# Fitting a minibinder to a response regulator receiver domain

The surface this binder covers is a largely hydrophobic helix face, together with neighboring loops and the start of another helix. It belongs to a response regulator receiver domain-containing protein from Flavobacteriaceae, and the 70-residue minibinder meets it with helices 1 and 4.

Target sequence: MIHMKKMKIAIVDDNIVFRKLTKIAIEHSDSKDVEVLLFENGQEAFDYIKTYIEDKEQLPKVILLDLNMPVMDGWQFLEETLPINKSHSLNLVIYIVSSSNNDEDIERAKTLSDVKGYLVKPINITQINSLIAELQ

Starting binder: MSEEEKEFLWLFKRQLDKENYEKVVDYMKKKEYKKIDKVLKEVLSEKSESKEHNENMIPLYYVFYHFFIN

Predicted starting complex, target first:
Amino acid sequence: MIHMKKMKIAIVDDNIVFRKLTKIAIEHSDSKDVEVLLFENGQEAFDYIKTYIEDKEQLPKVILLDLNMPVMDGWQFLEETLPINKSHSLNLVIYIVSSSNNDEDIERAKTLSDVKGYLVKPINITQINSLIAELQ
Amino acid sequence: MSEEEKEFLWLFKRQLDKENYEKVVDYMKKKEYKKIDKVLKEVLSEKSESKEHNENMIPLYYVFYHFFIN
Repeated sequence: MIHMKKMKIAIVDDNIVFRKLTKIAIEHSDSKDVEVLLFENGQEAFDYIKTYIEDKEQLPKVILLDLNMPVMDGWQFLEETLPINKSHSLNLVIYIVSSSNNDEDIERAKTLSDVKGYLVKPINITQINSLIAELQ
Repeated sequence: MSEEEKEFLWLFKRQLDKENYEKVVDYMKKKEYKKIDKVLKEVLSEKSESKEHNENMIPLYYVFYHFFIN
């Protein structure tokens, strides 16, 4: 009973097909206590984090972050979010989700300690299960 | 072709063999979504493929169905 709180996973992606696909993959995973948050760009996700910076229960534990988005792209989101992740001890876990294996992006992602992985779209159920298992 | 249709074709290219993918591309250009539905159902019904392949295809089919069939 004490451990009945739902983990929040944020999907940050401007593409409605990929947002829905990722959400369905999460819903079909082994994890039954996950709430999905949907954001259409980095700005929406960043604004949400800033809004709830003092109410950590509302914050996602995991952020699945697309790189190519309008308004605020994934790299800009990381530039804005990682400092407050550290300074406010938000414990956000970020996975970059990309449509291709771009070596330059992969190497850049490895330099960021808060980025736990780089995943190629589409994210499947097995990857979701592995990701959630690592958080326990 | 809409952005959604292009995204679905990109996703199907990763999951379908060449013959089926070429059918789906043609049907998408012609807006024949029920024919695509039939192709996807046949692929899913074969069940000879790995658990990983099915885990990729089932969510993709569900989203396709929601967008274009229902």

Every structure and outcome here reflects a computational prediction, with nothing measured in a lab. Each candidate is built from, and compared with, the parent sequence, meaning the best design so far.

## 1. L11H

Assuming the binder acquires L11H, the complex is predicted to be much less stable. L11, on helix 1, rests against the target's F18, L21 and P122, and with histidine the binder cannot be placed reliably. A polar ring probably suits this greasy patch poorly.

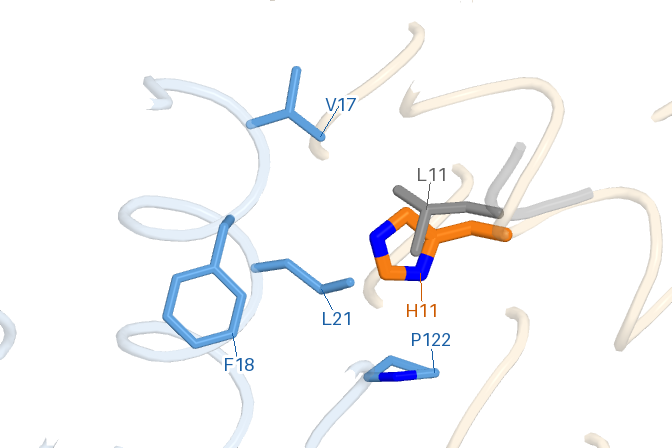
L11H, with the old side chain in gray, the new in orange, and target residues V17, F18, L21 and P122 in blue. Here and below, any dashes link polar atoms that lie close in one sampled model; the text counts only contacts that most of the models share.

## 2. F67E

Judged against the parent sequence, F67E confers sharply diminished predicted binding. F67, on helix 4, covers the target's I16, V17 and K20, while the glutamate version has no dependable docked structure. Losing hydrophobic cover seems to outweigh any attraction to the lysine.

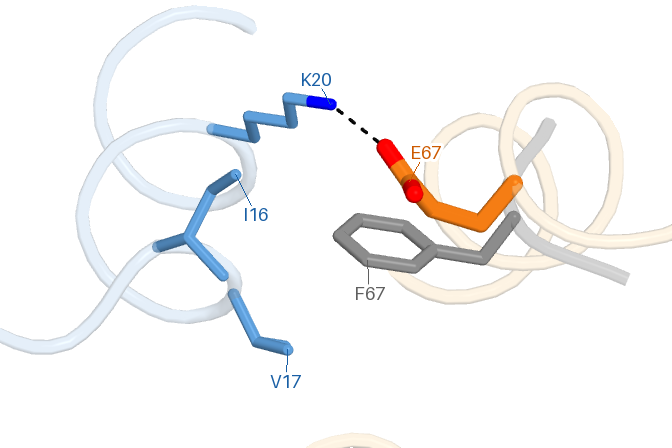
F67E beside target residues I16, V17 and K20.

## 3. Y62W and F67E

When it comes to Y62W with F67E, modelled binding gets much worse. Y62, on helix 4, originally touches the target's I24, but the new arrangement is uncertain. Since F67E is very damaging alone, this says little about tryptophan.

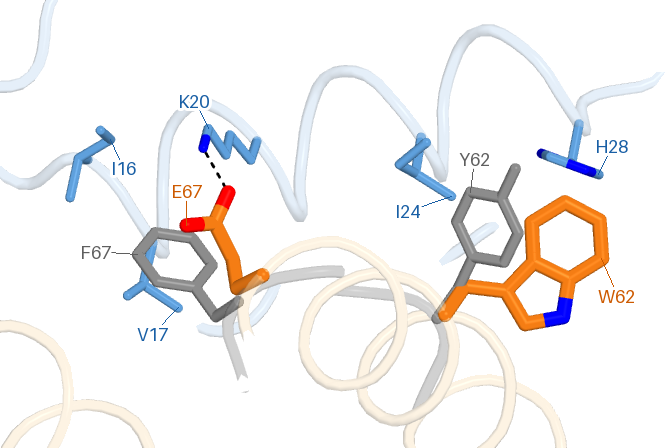
Y62W and F67E with target residues I16, V17, K20, I24 and H28.

## 4. E7D and F67N

When E7D and F67N are introduced, predicted binding declines. On helix 1, the shorter D7 keeps a hydrogen bond to the target's N15 and contact with V17, but no longer reaches F18. N67 trades phenylalanine's packing for a hydrogen bond to the target's K20. Either loss of packing could be responsible.

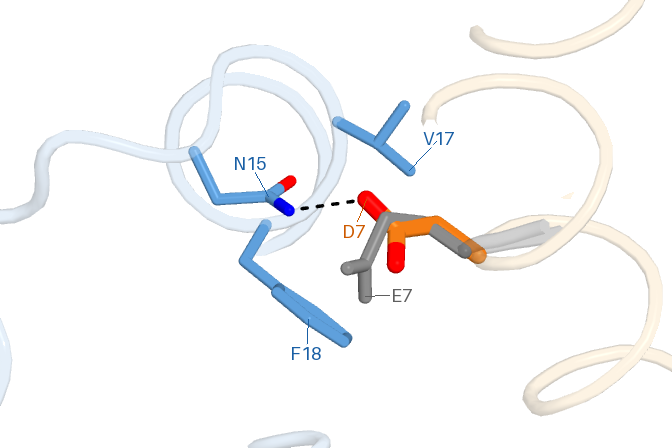
E7D near target residues N15, V17 and F18.

## 5. Q15K

The prediction for Q15K is essentially unaltered binding, and the substitution is not kept. Q15, on helix 1, has no consistent partner, and lysine only grazes the target's P122. The binder's E55 loses a hydrogen bond to the target's T126 backbone at no apparent cost.

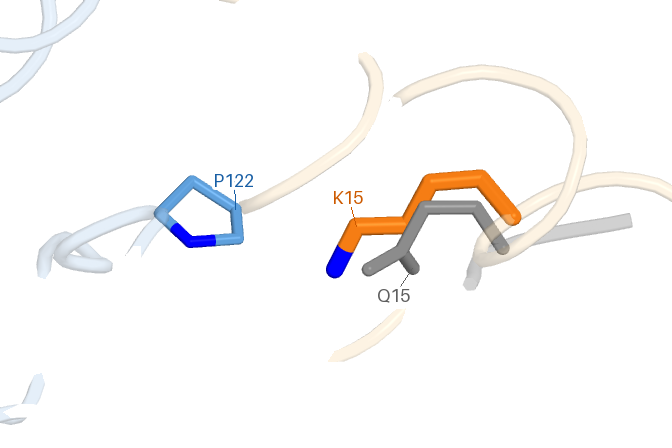
Q15K next to target residue P122.

## 6. E4F and W10E

With E4F and W10E, the complex is expected to be far less stable. In the parent's helix 1, E4 meets the target's V17, and W10 spans its F18, S99 and K121. No convincing complex emerges afterward. Replacing a broad ring with a charge is a plausible cause, though E4F may contribute.

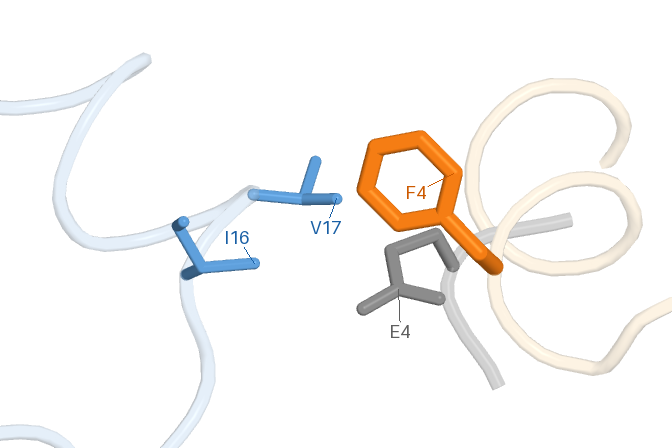
E4F alongside target residues I16 and V17.

## 7. W10F and R14K

Relative to the parent sequence, W10F with R14K weakens predicted binding. Phenylalanine offers a smaller ring to the target's F18, S99 and K121, while R14, a turn along helix 1, only skims the target's V120, K121 and P122 beforehand. The candidate's placement is too uncertain to describe new contacts.

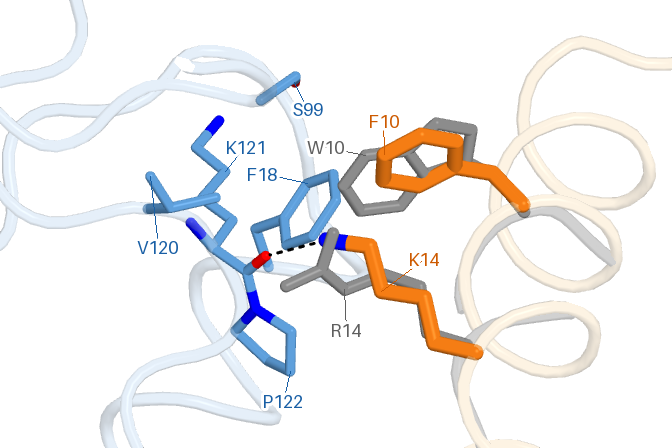
W10F and R14K with target residues F18, S99, V120, K121 and P122.

## 8. W10F and V25K

As for W10F with V25K, computed binding gets worse, again without a reliable docking. V25, on helix 2, has no lasting contact with the target. The shared W10F is the natural suspect, although lysine could also disturb the binder's fold.

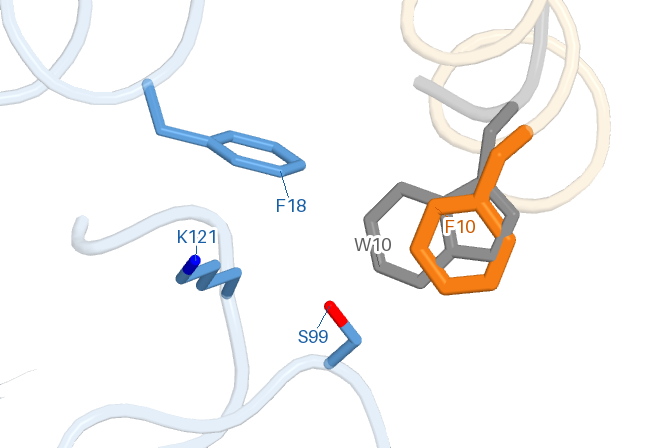
W10F facing target residues F18, S99 and K121.

## 9. L11I and Q15Y

Once L11I and Q15Y enter the binder, predicted binding improves, and both carry forward. Of leucine's target partners, I11 retains only F18, while Y15 now lies against P122. On helix 4, E52 takes over hydrogen bonding to the target's T126 from E55, and N56 bonds to its I125 backbone. Tyrosine may cover what isoleucine vacates, but their effects cannot be separated.

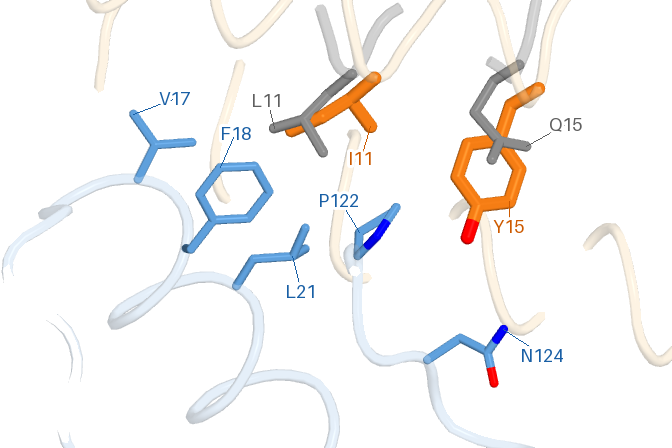
L11I and Q15Y among target residues V17, F18, L21, P122 and N124.

## 10. V63A

If the binder takes on V63A, the modelled complex becomes more stable, so alanine joins the parent sequence. This helix 4 position keeps the target's L21 and gives up K20, while the binder's N56 loses hydrogen bonds to the target's T126. These losses do not explain the gain; perhaps a smaller residue relieves crowding.

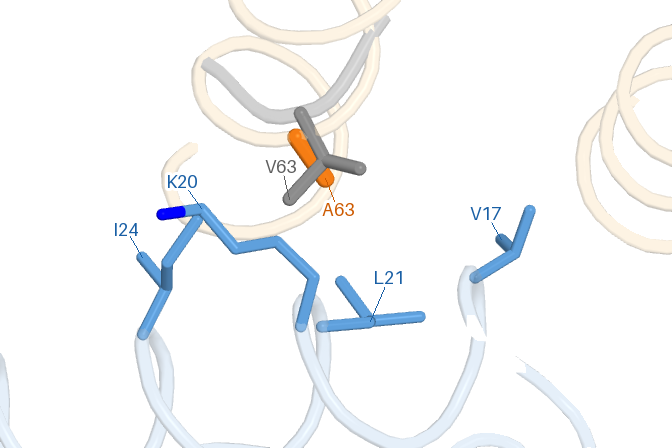
V63A opposite target residues V17, K20, L21 and I24.

## 11. E55H and F67W

Compared with the new parent, E55H with F67W gives greatly diminished predicted binding. H55 sits more firmly against the target's I125 than glutamate does, but W67 holds only I16, losing V17 and K20. The binder's nearby A63 and H66 also lose contacts, suggesting that the larger ring may displace this end of helix 4.

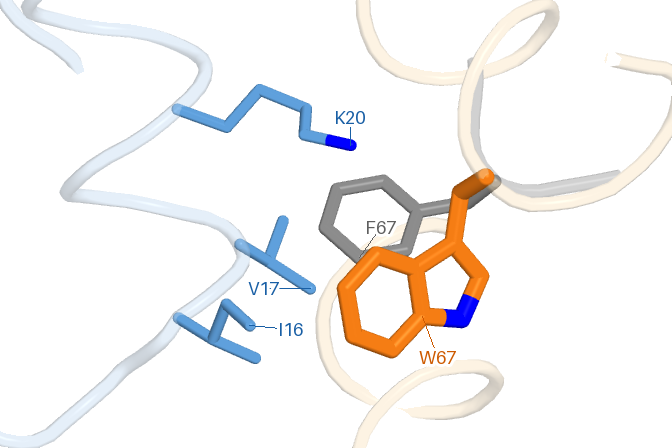
F67W with target residues I16, V17 and K20.

## 12. P59F

In the case of P59F, computed binding gets far worse. P59, on helix 4, nestles against the target's I24, A25 and I125. Phenylalanine instead meets F18, L21, T22 and I123 on the target as the binder shifts position, probably because the ring cannot fit proline's niche.

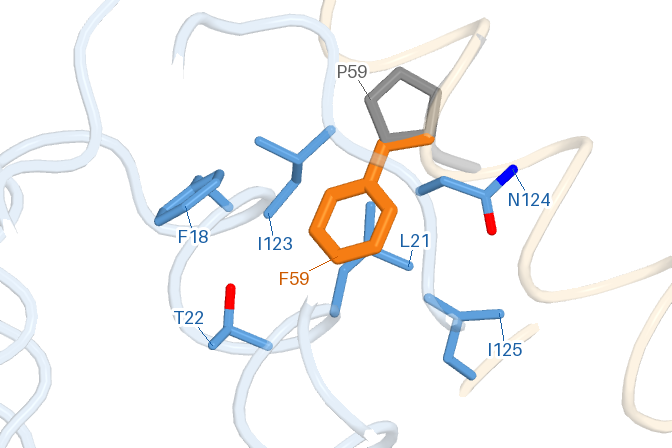
P59F near target residues F18, L21, T22 and I123, with the old binder overlaid on the new pose.

## 13. A63I

When A63I is introduced, predicted binding declines steeply. Alanine tucks against the target's L21, whereas isoleucine leaves the binder without a trustworthy fit. Alanine outperforms both valine and isoleucine here, which points to limited room.

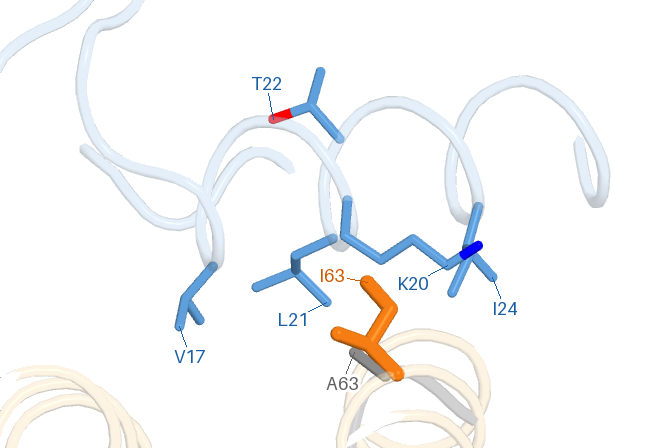
A63I overlaid on the earlier design's pose, with target residues V17, K20, L21, T22 and I24.

## 14. R14K

The computed result for R14K is about the same binding, so arginine stays. It lightly brushes the target's S99 and P122, while lysine settles against P122. This tolerance hints that W10F drives the decline in candidate 7, although the parent differs.

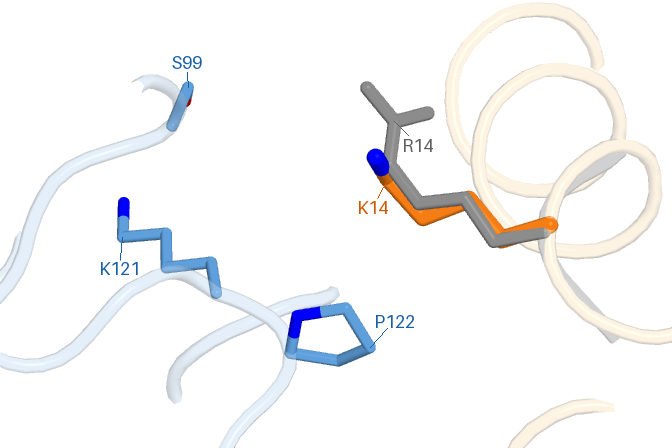
R14K beside target residues S99, K121 and P122.

## 15. E4F and Y62F

Given E4F and Y62F, the complex is predicted to be much less stable. Position 4 switches from the target's V17 to I16, and F62 keeps tyrosine's target partners, I24 and H28, despite lacking the hydroxyl. Hydrogen bonds also rearrange around the binder's E55 and N56, but nothing clearly accounts for so large a drop.

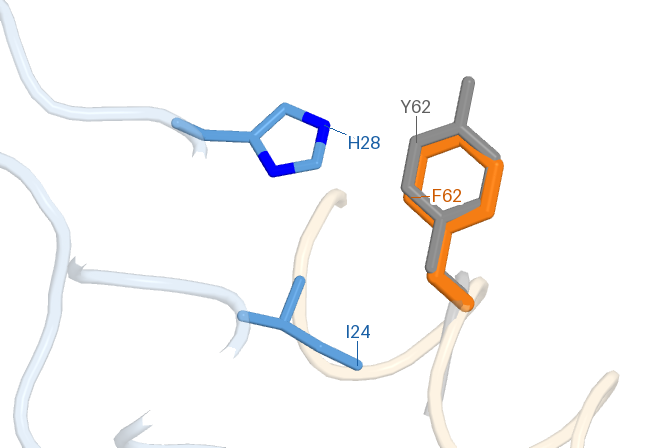
Y62F against target residues I24 and H28.

## 16. E7L and I11Y

Set against the parent sequence, E7L with I11Y greatly reduces modelled binding. Leucine cannot make glutamate's hydrogen bond to the target's N15. Y11 contacts the target's L21 and P122 in place of F18, which the binder's W10 also releases. The missing bond, the bulky ring or both could be to blame.

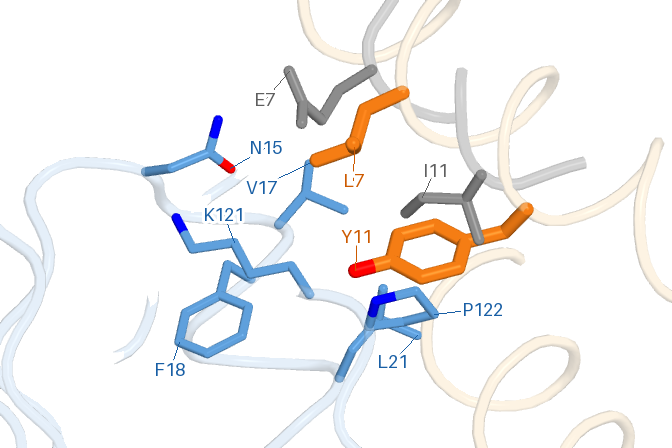
E7L and I11Y with target residues N15, V17, F18, L21, K121 and P122.

## 17. F8W and N56T

Turning to F8W with N56T, predicted binding gets much worse. In the parent, F8 on helix 1 leans on the target's V17, and N56 touches its N124 and bonds to its I125 backbone. The new contacts are unresolved, but tryptophan may be too large, or threonine too short.

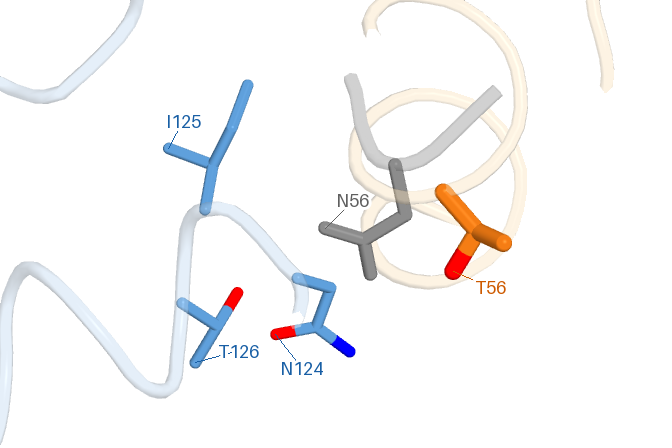
N56T near target residues N124, I125 and T126.

## 18. L60V and Y62L

With L60V and Y62L added to helix 4, predicted binding improves greatly, and both are kept. Local contacts hardly explain it: V60 still just grazes the target's L21, and L62 still meets I24 and H28. Elsewhere, I11 replaces Y15 against the target's P122, and N56 regains hydrogen bonds to its T126. The smaller pair may let the whole binder seat better.

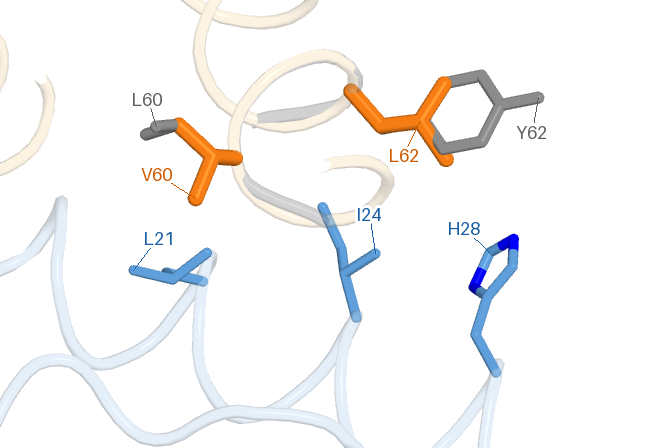
L60V and Y62L with target residues L21, I24 and H28.

## 19. E7K and E52L

The prediction for E7K with E52L is severely impaired binding. K7 lies against the target's N15, V17 and F18 but loses the hydrogen bond to N15. L52 cannot reproduce glutamate's bond to the target's T126 and scarcely reaches it. Removing polar anchors from both helices is a likely explanation.

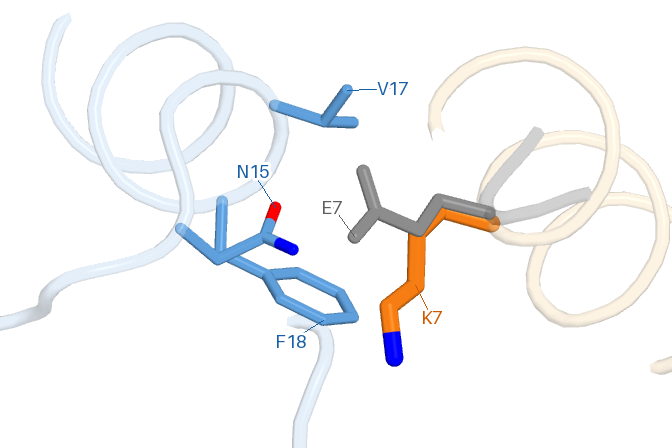
E7K beside target residues N15, V17 and F18.

## The resulting design

The best design is candidate 18, which carries L11I, Q15Y, L60V, Y62L and V63A and is predicted to bind far better than the starting binder, with a confidently modelled interface.

Final binder: MSEEEKEFLWIFKRYLDKENYEKVVDYMKKKEYKKIDKVLKEVLSEKSESKEHNENMIPVYLAFYHFFIN

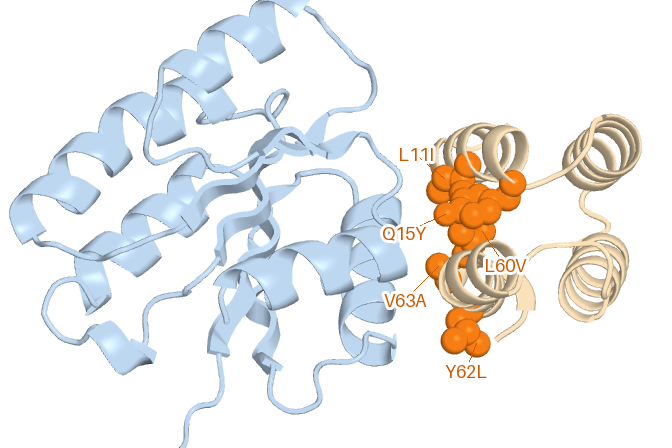
The final complex, with the target pale blue, the binder pale orange, and side chains that differ from the start as orange spheres.

## What this target wants from a binder

On helix 1, the predictions favor hydrophobic cover for the target's V17, F18 and P122, supplied by F8, W10 and an aliphatic residue at 11. Position 14 accepts arginine or lysine. On helix 4, they favor compact residues at 59 and 63, and phenylalanine at 67 across the target's I16, V17 and K20. V60 with L62, like I11 with Y15, is supported only as a pair.

Around this core, the favored design keeps hydrogen bonds from E7 to the target's N15, and from E52 and N56 to the region around its T126, though none of these positions is varied alone. The clearest things to avoid, according to the predictions, are polar or charged replacements at 11 and 67 and extra bulk at 59 and 63.